# Fitting a nanobody to an acidic, partly hydrophobic site

This site on a DUF7661 domain-containing protein mixes carboxylates with aliphatic and aromatic side chains. A binder has to cover the greasy patches without stripping water from charges it cannot pair.

Target: MRFDIYRRLQLDIEREAGQWAVYQSVAGKRVRAGEIVIPADVAEDELAAYLDDLYHEMARPGDSVTRVA

Starting nanobody (VHH): EVQLVESGGGLVQPGGSLTLSCAASGFTFSDSYMAWYRQAPGKKRELVAGILRIGKGSYMDSVKGRFTISRDNAKNSVYLQMNSLRAEDTAVYYCATRRLSSDPSYLYPLETLWGQGTLVTVSS

Backbone model:
């Protein structure tokens, strides 16, 4: 899954061994975003809202977190 | 300035309960994700539970069913109810929020701001 954060960055989120794994692409390489920990009990359809809360300080009117893949 | 002040830690027997409190100031609390982290001696600080602006809690597997996170936006406070405590829950517990980092925006530019922590010791 890929999420777009306010058209400023993208995160890849995958379910790995029952846990959420968060990645960002850096210089064409997939890099673990280890400081972003998402509890396993957050449902897949809740991930966009969870990310919106984490990044809310940078949101402008009309900004949203969207799943793009 | 952002301040996070934890309280409620102490010594408790296995199977016991404690309630942690965090008083927050210096930011718009009602617009902010809040969380509890903990750090056991010699271990990395780890997420315990988070709570969304609307009050929905989420929990790491190690505490789910035993701990409950809540918030009171009128009091700028977040709480952690800890039940069925175990020796492995012994740690310093930190109230936390996420802020934008001053680092370049091409990374996931969040940083965590922490309180001073409150010690919870679970021992017979």
């Amino acid at each position: 899954m890929r999420f777009d954060i306010y058209r400023r960055l993208q995160l890849d989120i995958e379910r790995e061994a029952g846990q959420w794994a968060v990645y960002q692409s850096v210089a064409g390489k997939r890099v673990r975003a280890g400081e972003i920990v998402i509890p396993a009990d957050v449902a897949e359809d809740e991930l966009a809202a969870y990310l919106d809360d984490l990044y809310h300080e940078m949101a402008r009117p009309g900004d949203s977190v969207t799943r793009v893949a | 300035e952002v301040q996070l002040v934890e309280s409620g830690g102490g010594l408790v027997q296995p199977g016991g309960s404690l309630t942690l409190s965090c008083a927050a100031s210096g930011f718009t609390f009602s617009d902010s994700y809040m969380a509890w982290y903990r750090q056991a001696p010699g271990k990395k600080r780890e997420l315990v539970a988070g709570i969304l602006r609307i009050g929905k809690g989420s929990y790491m597997d190690s505490v789910k069913g035993r701990f409950t996170i809540s918030r009171d936006n009128a009091k700028n406070s977040v709480y952690l109810q800890m039940n069925s405590l175990r020796a492995e829950d012994t740690a310093v517990y930190y109230c936390a929020t996420r802020r934008l980092s001053s680092d370049p925006s091409y990374l996931y530019p969040l940083e965590t701001l922490w309180g001073q922590g409150t010690l919870v010791t679970v021992s017979s």

Numbering runs sequentially along each chain, rather than by an antibody scheme. All structures and outcomes here are model predictions, and none was tested experimentally. Each mutant was made from the best design at that point, called the parent sequence.

## CDR3 and the CDR1 tyrosine

The first swap was Y108M. Binder Tyr108 lay against target Ala33, Glu35 and Ile36 and made a backbone hydrogen bond to Gln24. Taken on its own, Y108M appeared binding-neutral in the model and was not kept. Methionine settled against target Ile5, Arg8, Leu9 and Tyr55 while nearby loop contacts shifted, apparently trading one patch for a comparable one.

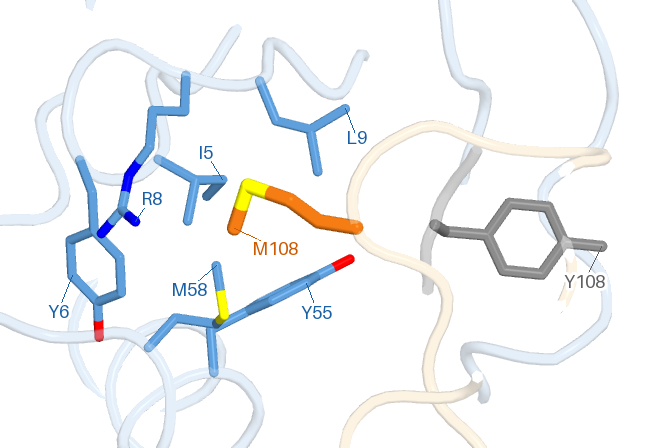
Y108M with the old binder laid onto the new pose, showing the old side chain in gray, the new in orange, and target residues including Ile5, Arg8, Leu9 and Tyr55 in blue. Each close-up shows one of several predicted models, with close polar atoms joined by dashes; a bond that most other predictions lack is treated as absent in the text.

Next, Y33R/L110T was examined. Binder Tyr33 hydrogen-bonded to target Tyr50 and rested on Tyr50, Asp53 and Leu54, while binder Leu110 covered target Leu54 and Tyr55. Predicted binding was greatly diminished. No reliable pose emerged, so blame could not be divided, though both swaps put polar groups where hydrophobic packing had been.

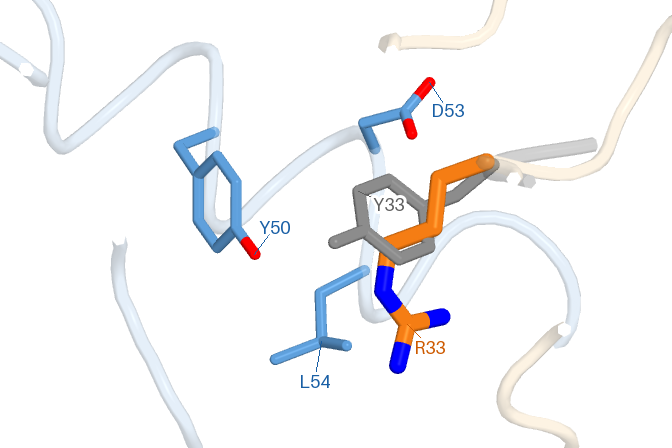
Y33R with target Tyr50, Asp53 and Leu54.

R98K replaced an arginine that hydrogen-bonded to the backbone of target Glu35. Engineered into the parent sequence, it tightened predicted binding and was carried forward. The lysine leaned on target Leu54, suggesting that its slimmer end fitted better while keeping a positive charge near the acidic surface.

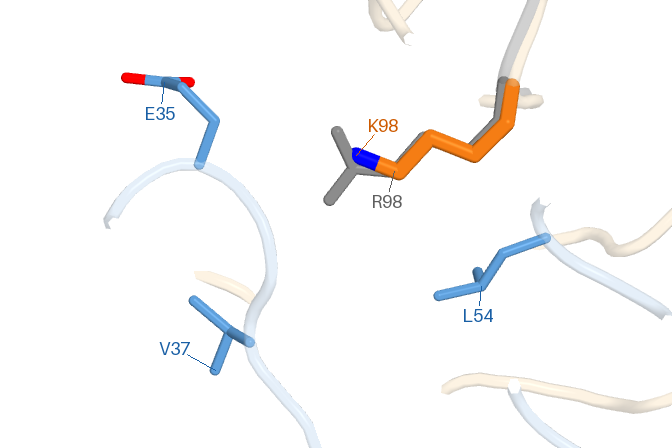
R98K with target Glu35, Val37 and Leu54.

## The CDR2 and CDR3 leucines and their neighbors

L52K/L110I changed binder Leu52, which sat on target Tyr50 and Asp53, and binder Leu110, over target Leu54 and Tyr55. If the binder took on this pair, the model indicated, its engagement would be severely impaired. The complex could not be placed with confidence. Added charge or altered branching could each have disturbed the fit.

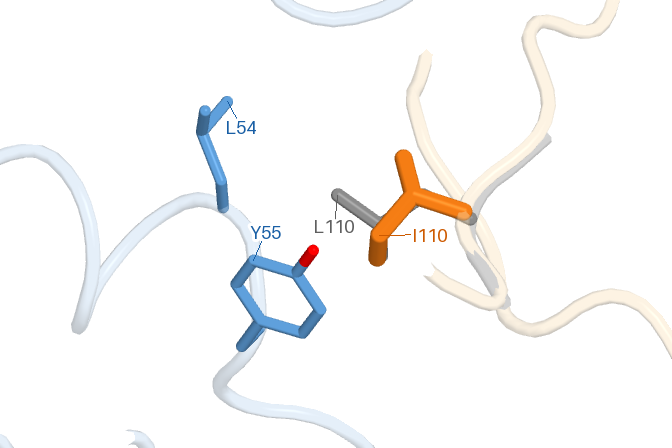
L110I with target Leu54 and Tyr55.

Y108M then returned in the Lys98 background, where the tyrosine still met target Gln24, Ala33, Glu35 and Ile36 and also hydrogen-bonded to the Glu35 backbone. The swap tended to leave predicted binding alone and was set aside. Methionine reached target Ile5, Arg8, Leu9, Tyr55 and Met58, probably repaying what the ring's removal cost.

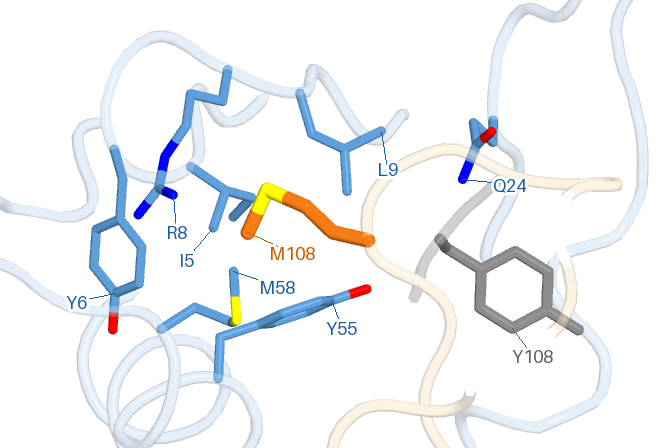
Y108M with target residues including Ile5, Leu9, Gln24, Tyr55 and Met58.

P109E/L110W replaced a proline that only grazed target Leu9 and the leucine covering target Leu54 and Tyr55. Taken together, the swaps appeared to disfavor modelled binding strongly. There was no trustworthy pose to inspect. The bulky indole, the new negative charge and the lost proline rigidity were all plausible causes.

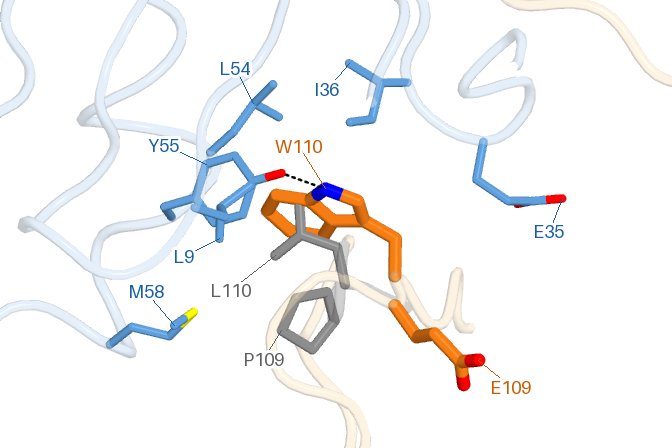
P109E/L110W with target Leu9, Glu35, Ile36, Leu54, Tyr55 and Met58.

L52Y/P109L was examined next, altering the leucine on target Tyr50 and Asp53 and the proline near target Leu9. Computed binding was sharply diminished. Tyrosine kept the same partners, and binder Leu109 found no lasting contact. So small a change in contacts did not explain the loss.

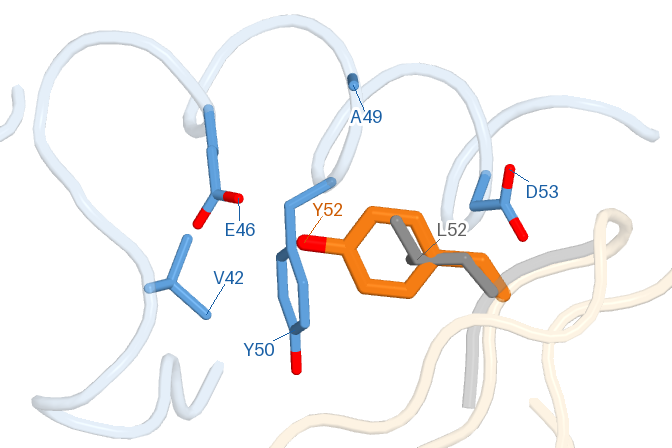
L52Y with target Val42, Glu46, Ala49, Tyr50 and Asp53.

Y108L/L110F removed the tyrosine spanning target Gln24, Ala33, Glu35 and Ile36, along with the leucine on target Leu54 and Tyr55. Built into the parent sequence, the pair greatly loosened predicted binding. Binder Leu108 touched only target Ile36, and the phenylalanine met Ile36 and Tyr55 but missed Leu54. Lost hydrogen bonds and poorer packing may both have contributed.

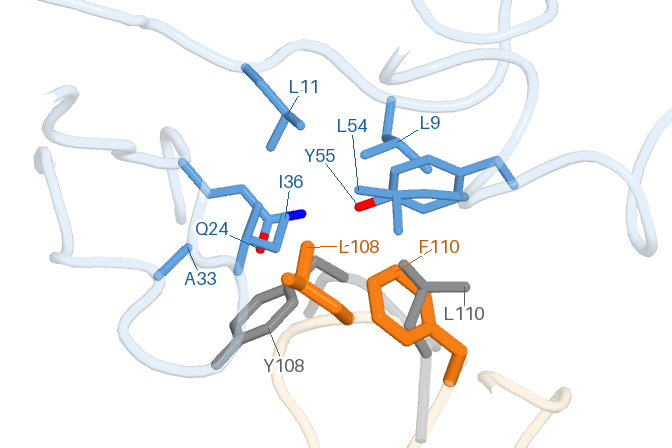
Y108L/L110F with target residues including Gln24, Ala33, Ile36, Leu54 and Tyr55.

L52R put a cation in place of the leucine against target Tyr50 and Asp53. With this swap, the binder's engagement was expected to be impaired. Arginine formed a salt bridge to target Asp53 and touched Ala49, but left Tyr50. The ion pair was apparently worth less than leucine's fit against the ring.

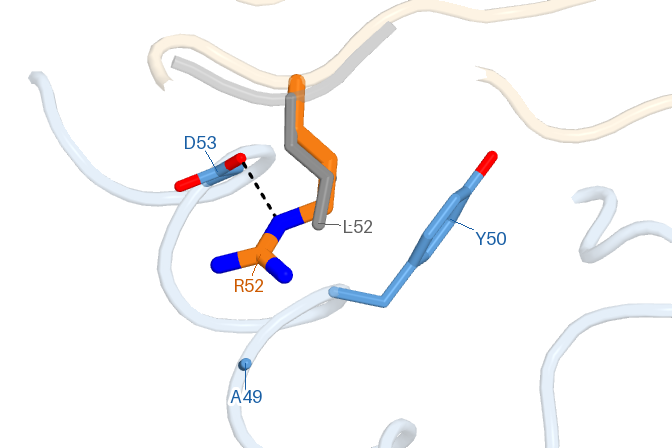
L52R with target Ala49, Tyr50 and Asp53.

Consider L110F alone, again at the leucine covering target Leu54 and Tyr55. It worsened predicted binding by a large margin. Phenylalanine kept both partners and added target Ile36, so lost contacts were not the explanation. The ring may have been too large or too flat to sit comfortably: touching more residues need not mean fitting better.

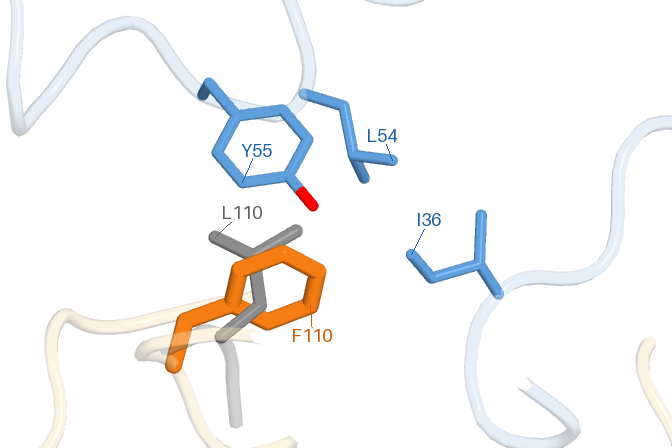
L110F with target Ile36, Leu54 and Tyr55.

L52N/Y108K exchanged the leucine on target Tyr50 and Asp53 and the tyrosine beside target Gln24, Ala33, Glu35 and Ile36. As a pair, the swaps appeared to disfavor computed binding heavily. The model settled on no dependable arrangement, perhaps because both loops gave up packing surface at once. The parent sequence still carried only R98K.

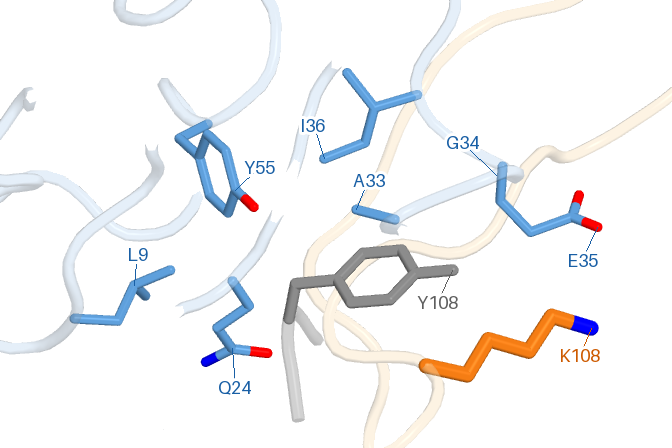
Y108K laid onto the earlier design's pose, with target residues including Gln24, Ala33, Glu35 and Ile36.

## Along the acidic helical face

Here R53H/K56S was examined. Binder Arg53 formed salt bridges to target Asp52 and Asp53 and both touched and hydrogen-bonded to His56, while binder Lys56 paired with target Glu46. Predicted binding was diminished. Histidine retained hydrogen bonds and packing with target Asp53 only, and serine made no steady contact. The missing salt bridges probably mattered, though neither swap was tried separately.

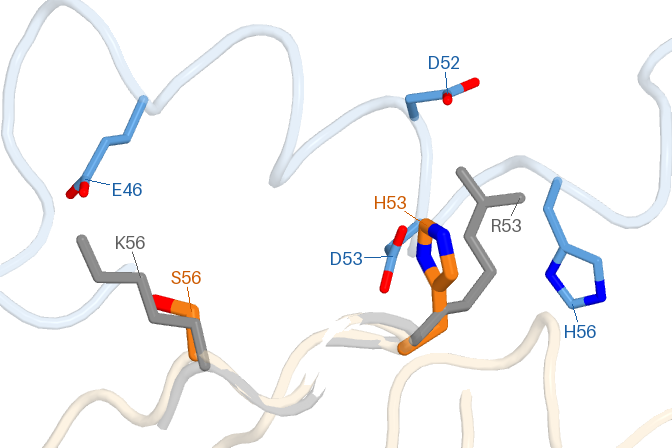
R53H/K56S with target Glu46, Asp52, Asp53 and His56.

In L100K/Y108M, the outgoing leucine lay on target Glu57 and Met58, with a backbone hydrogen bond to Glu57, and the tyrosine held its patch around target Glu35 and Ile36. Engineered into the parent sequence, the pair tightened predicted binding, and both swaps were kept. Lysine preserved the backbone bond and the Met58 contact, while methionine nestled against target Tyr6, Arg8, Leu9, Tyr55 and Met58.

Because Y108M alone had been neutral in this same parent sequence, the gain pointed to L100K, by itself or in cooperation with it. No new salt bridge appeared, but longer-range attraction to the acidic surface may have helped.

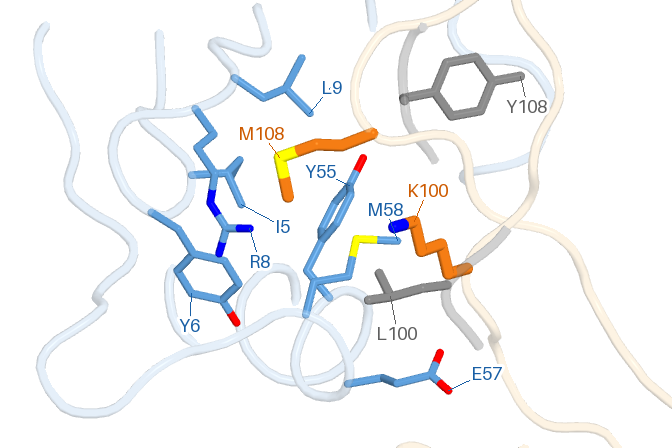
L100K/Y108M with target residues including Tyr6, Arg8, Leu9, Tyr55, Glu57 and Met58.

R53Q/S58N changed the arginine that engaged target Asp52, Asp53 and His56, plus a serine resting on target Pro39. If the binder took on both, its engagement was predicted to suffer. Glutamine held only target Asp53. Asparagine kept target Pro39, reached Val42 and hydrogen-bonded to Asp41, but those additions seemingly could not offset the lost charge pairing.

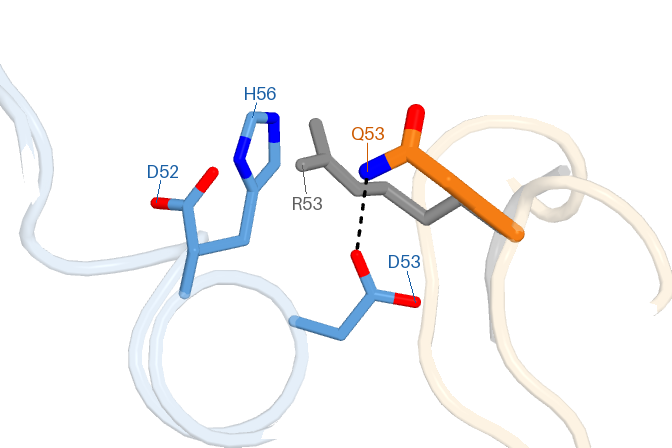
R53Q with target Asp52, Asp53 and His56.

Now consider L52Y by itself, at the leucine over target Tyr50 and Asp53. It made modelled binding far worse. Tyrosine retained both partners and added target Ala49, so the contacts alone gave no reason. As with arginine, a longer side chain may have been a poor match for a space that suited leucine.

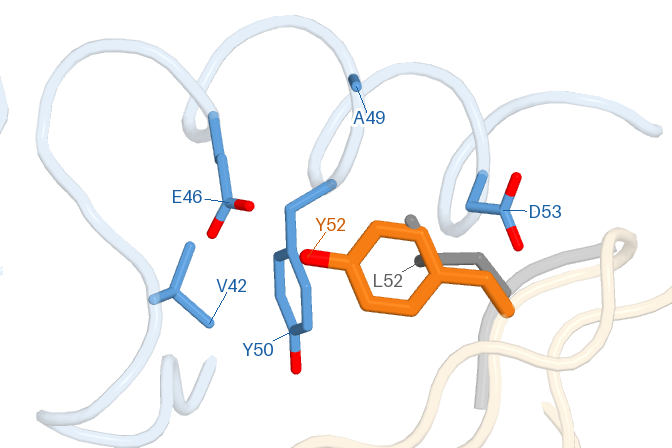
L52Y with target Val42, Glu46, Ala49, Tyr50 and Asp53.

## The CDR3 rim and CDR1

L107P/P109Q replaced a leucine that touched target Leu9 and made a backbone hydrogen bond to Gln24, and a proline that brushed target Met58. Taken together, the swaps appeared to favor binding in the model, and both joined the parent sequence. Each new residue only skimmed Met58. Elsewhere, binder Leu110 gained target Ile36, and binder Lys98 lost target Leu54. Direct contacts did not explain the gain, but relocating the proline may have favored a better loop shape.

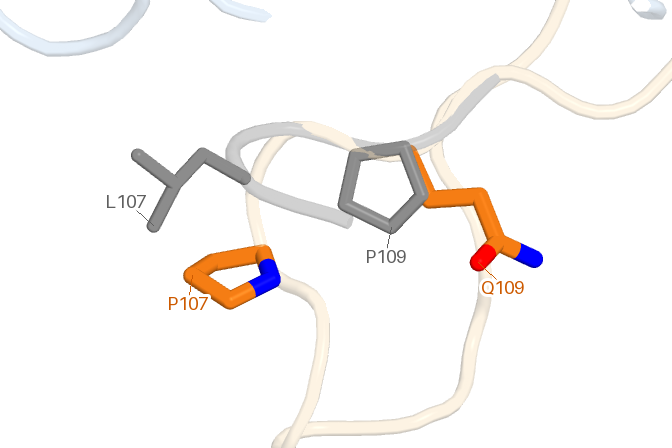
L107P/P109Q with the old binder laid onto the new pose and no target residue near enough to draw.

Y33A was also examined, removing the ring that lay on target Tyr50, Asp53 and Leu54 and hydrogen-bonded to Tyr50. Predicted binding was greatly diminished. Alanine reached only Asp53, and binder Met60, Asp61 and Lys98 lost interactions with target Val37, Gln19 and Glu35, respectively. That spread suggested the tyrosine helped seat the whole nanobody.

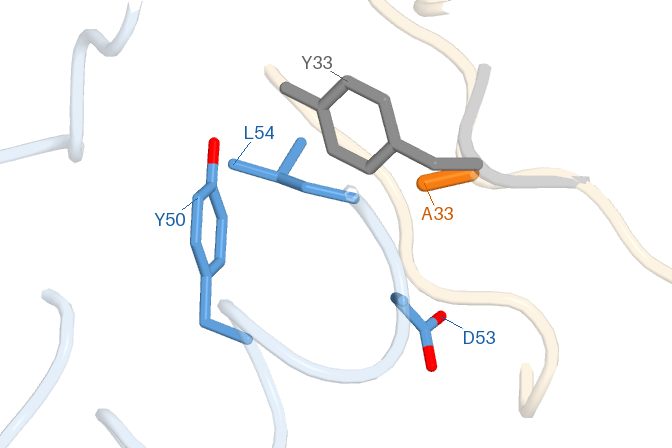
Y33A with target Tyr50, Asp53 and Leu54.

## The whole interface

The best design carried R98K/L100K/L107P/Y108M/P109Q. It was predicted to bind far better than the start, with a confidently modelled interface.

Final nanobody: EVQLVESGGGLVQPGGSLTLSCAASGFTFSDSYMAWYRQAPGKKRELVAGILRIGKGSYMDSVKGRFTISRDNAKNSVYLQMNSLRAEDTAVYYCATKRKSSDPSYPMQLETLWGQGTLVTVSS

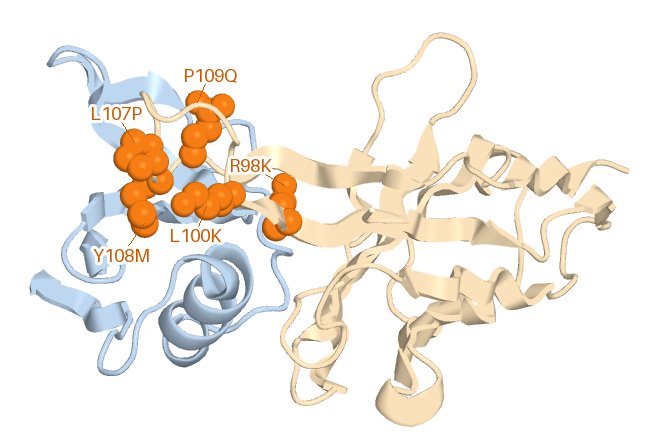
The final complex, with the target in pale blue, the binder in pale orange and the side chains that differ from the start as orange spheres.

The predictions favored a closely fitted core over target Tyr50, Leu54 and Tyr55, supplied by binder Tyr33, Leu52 and Leu110. Around it they favored positive charge: binder Arg53 against target Asp52 and Asp53, and binder Lys56, Lys98 and Arg99 in salt bridges with target Glu46, Glu35 and Glu57, respectively, although Arg99 was never varied. The CDR3 rim was more adaptable, accepting tyrosine or methionine at 108, lysine at 100 and a relocated proline.

The predictions argued against aromatic rings at binder positions 52 and 110, trading Leu52 for a salt bridge, and truncating Tyr33. Both mutants lacking Arg53 also fell back, though each carried a second swap. Overall, the model preferred keeping the core's shapes and the surrounding cations while tuning the edge of CDR3.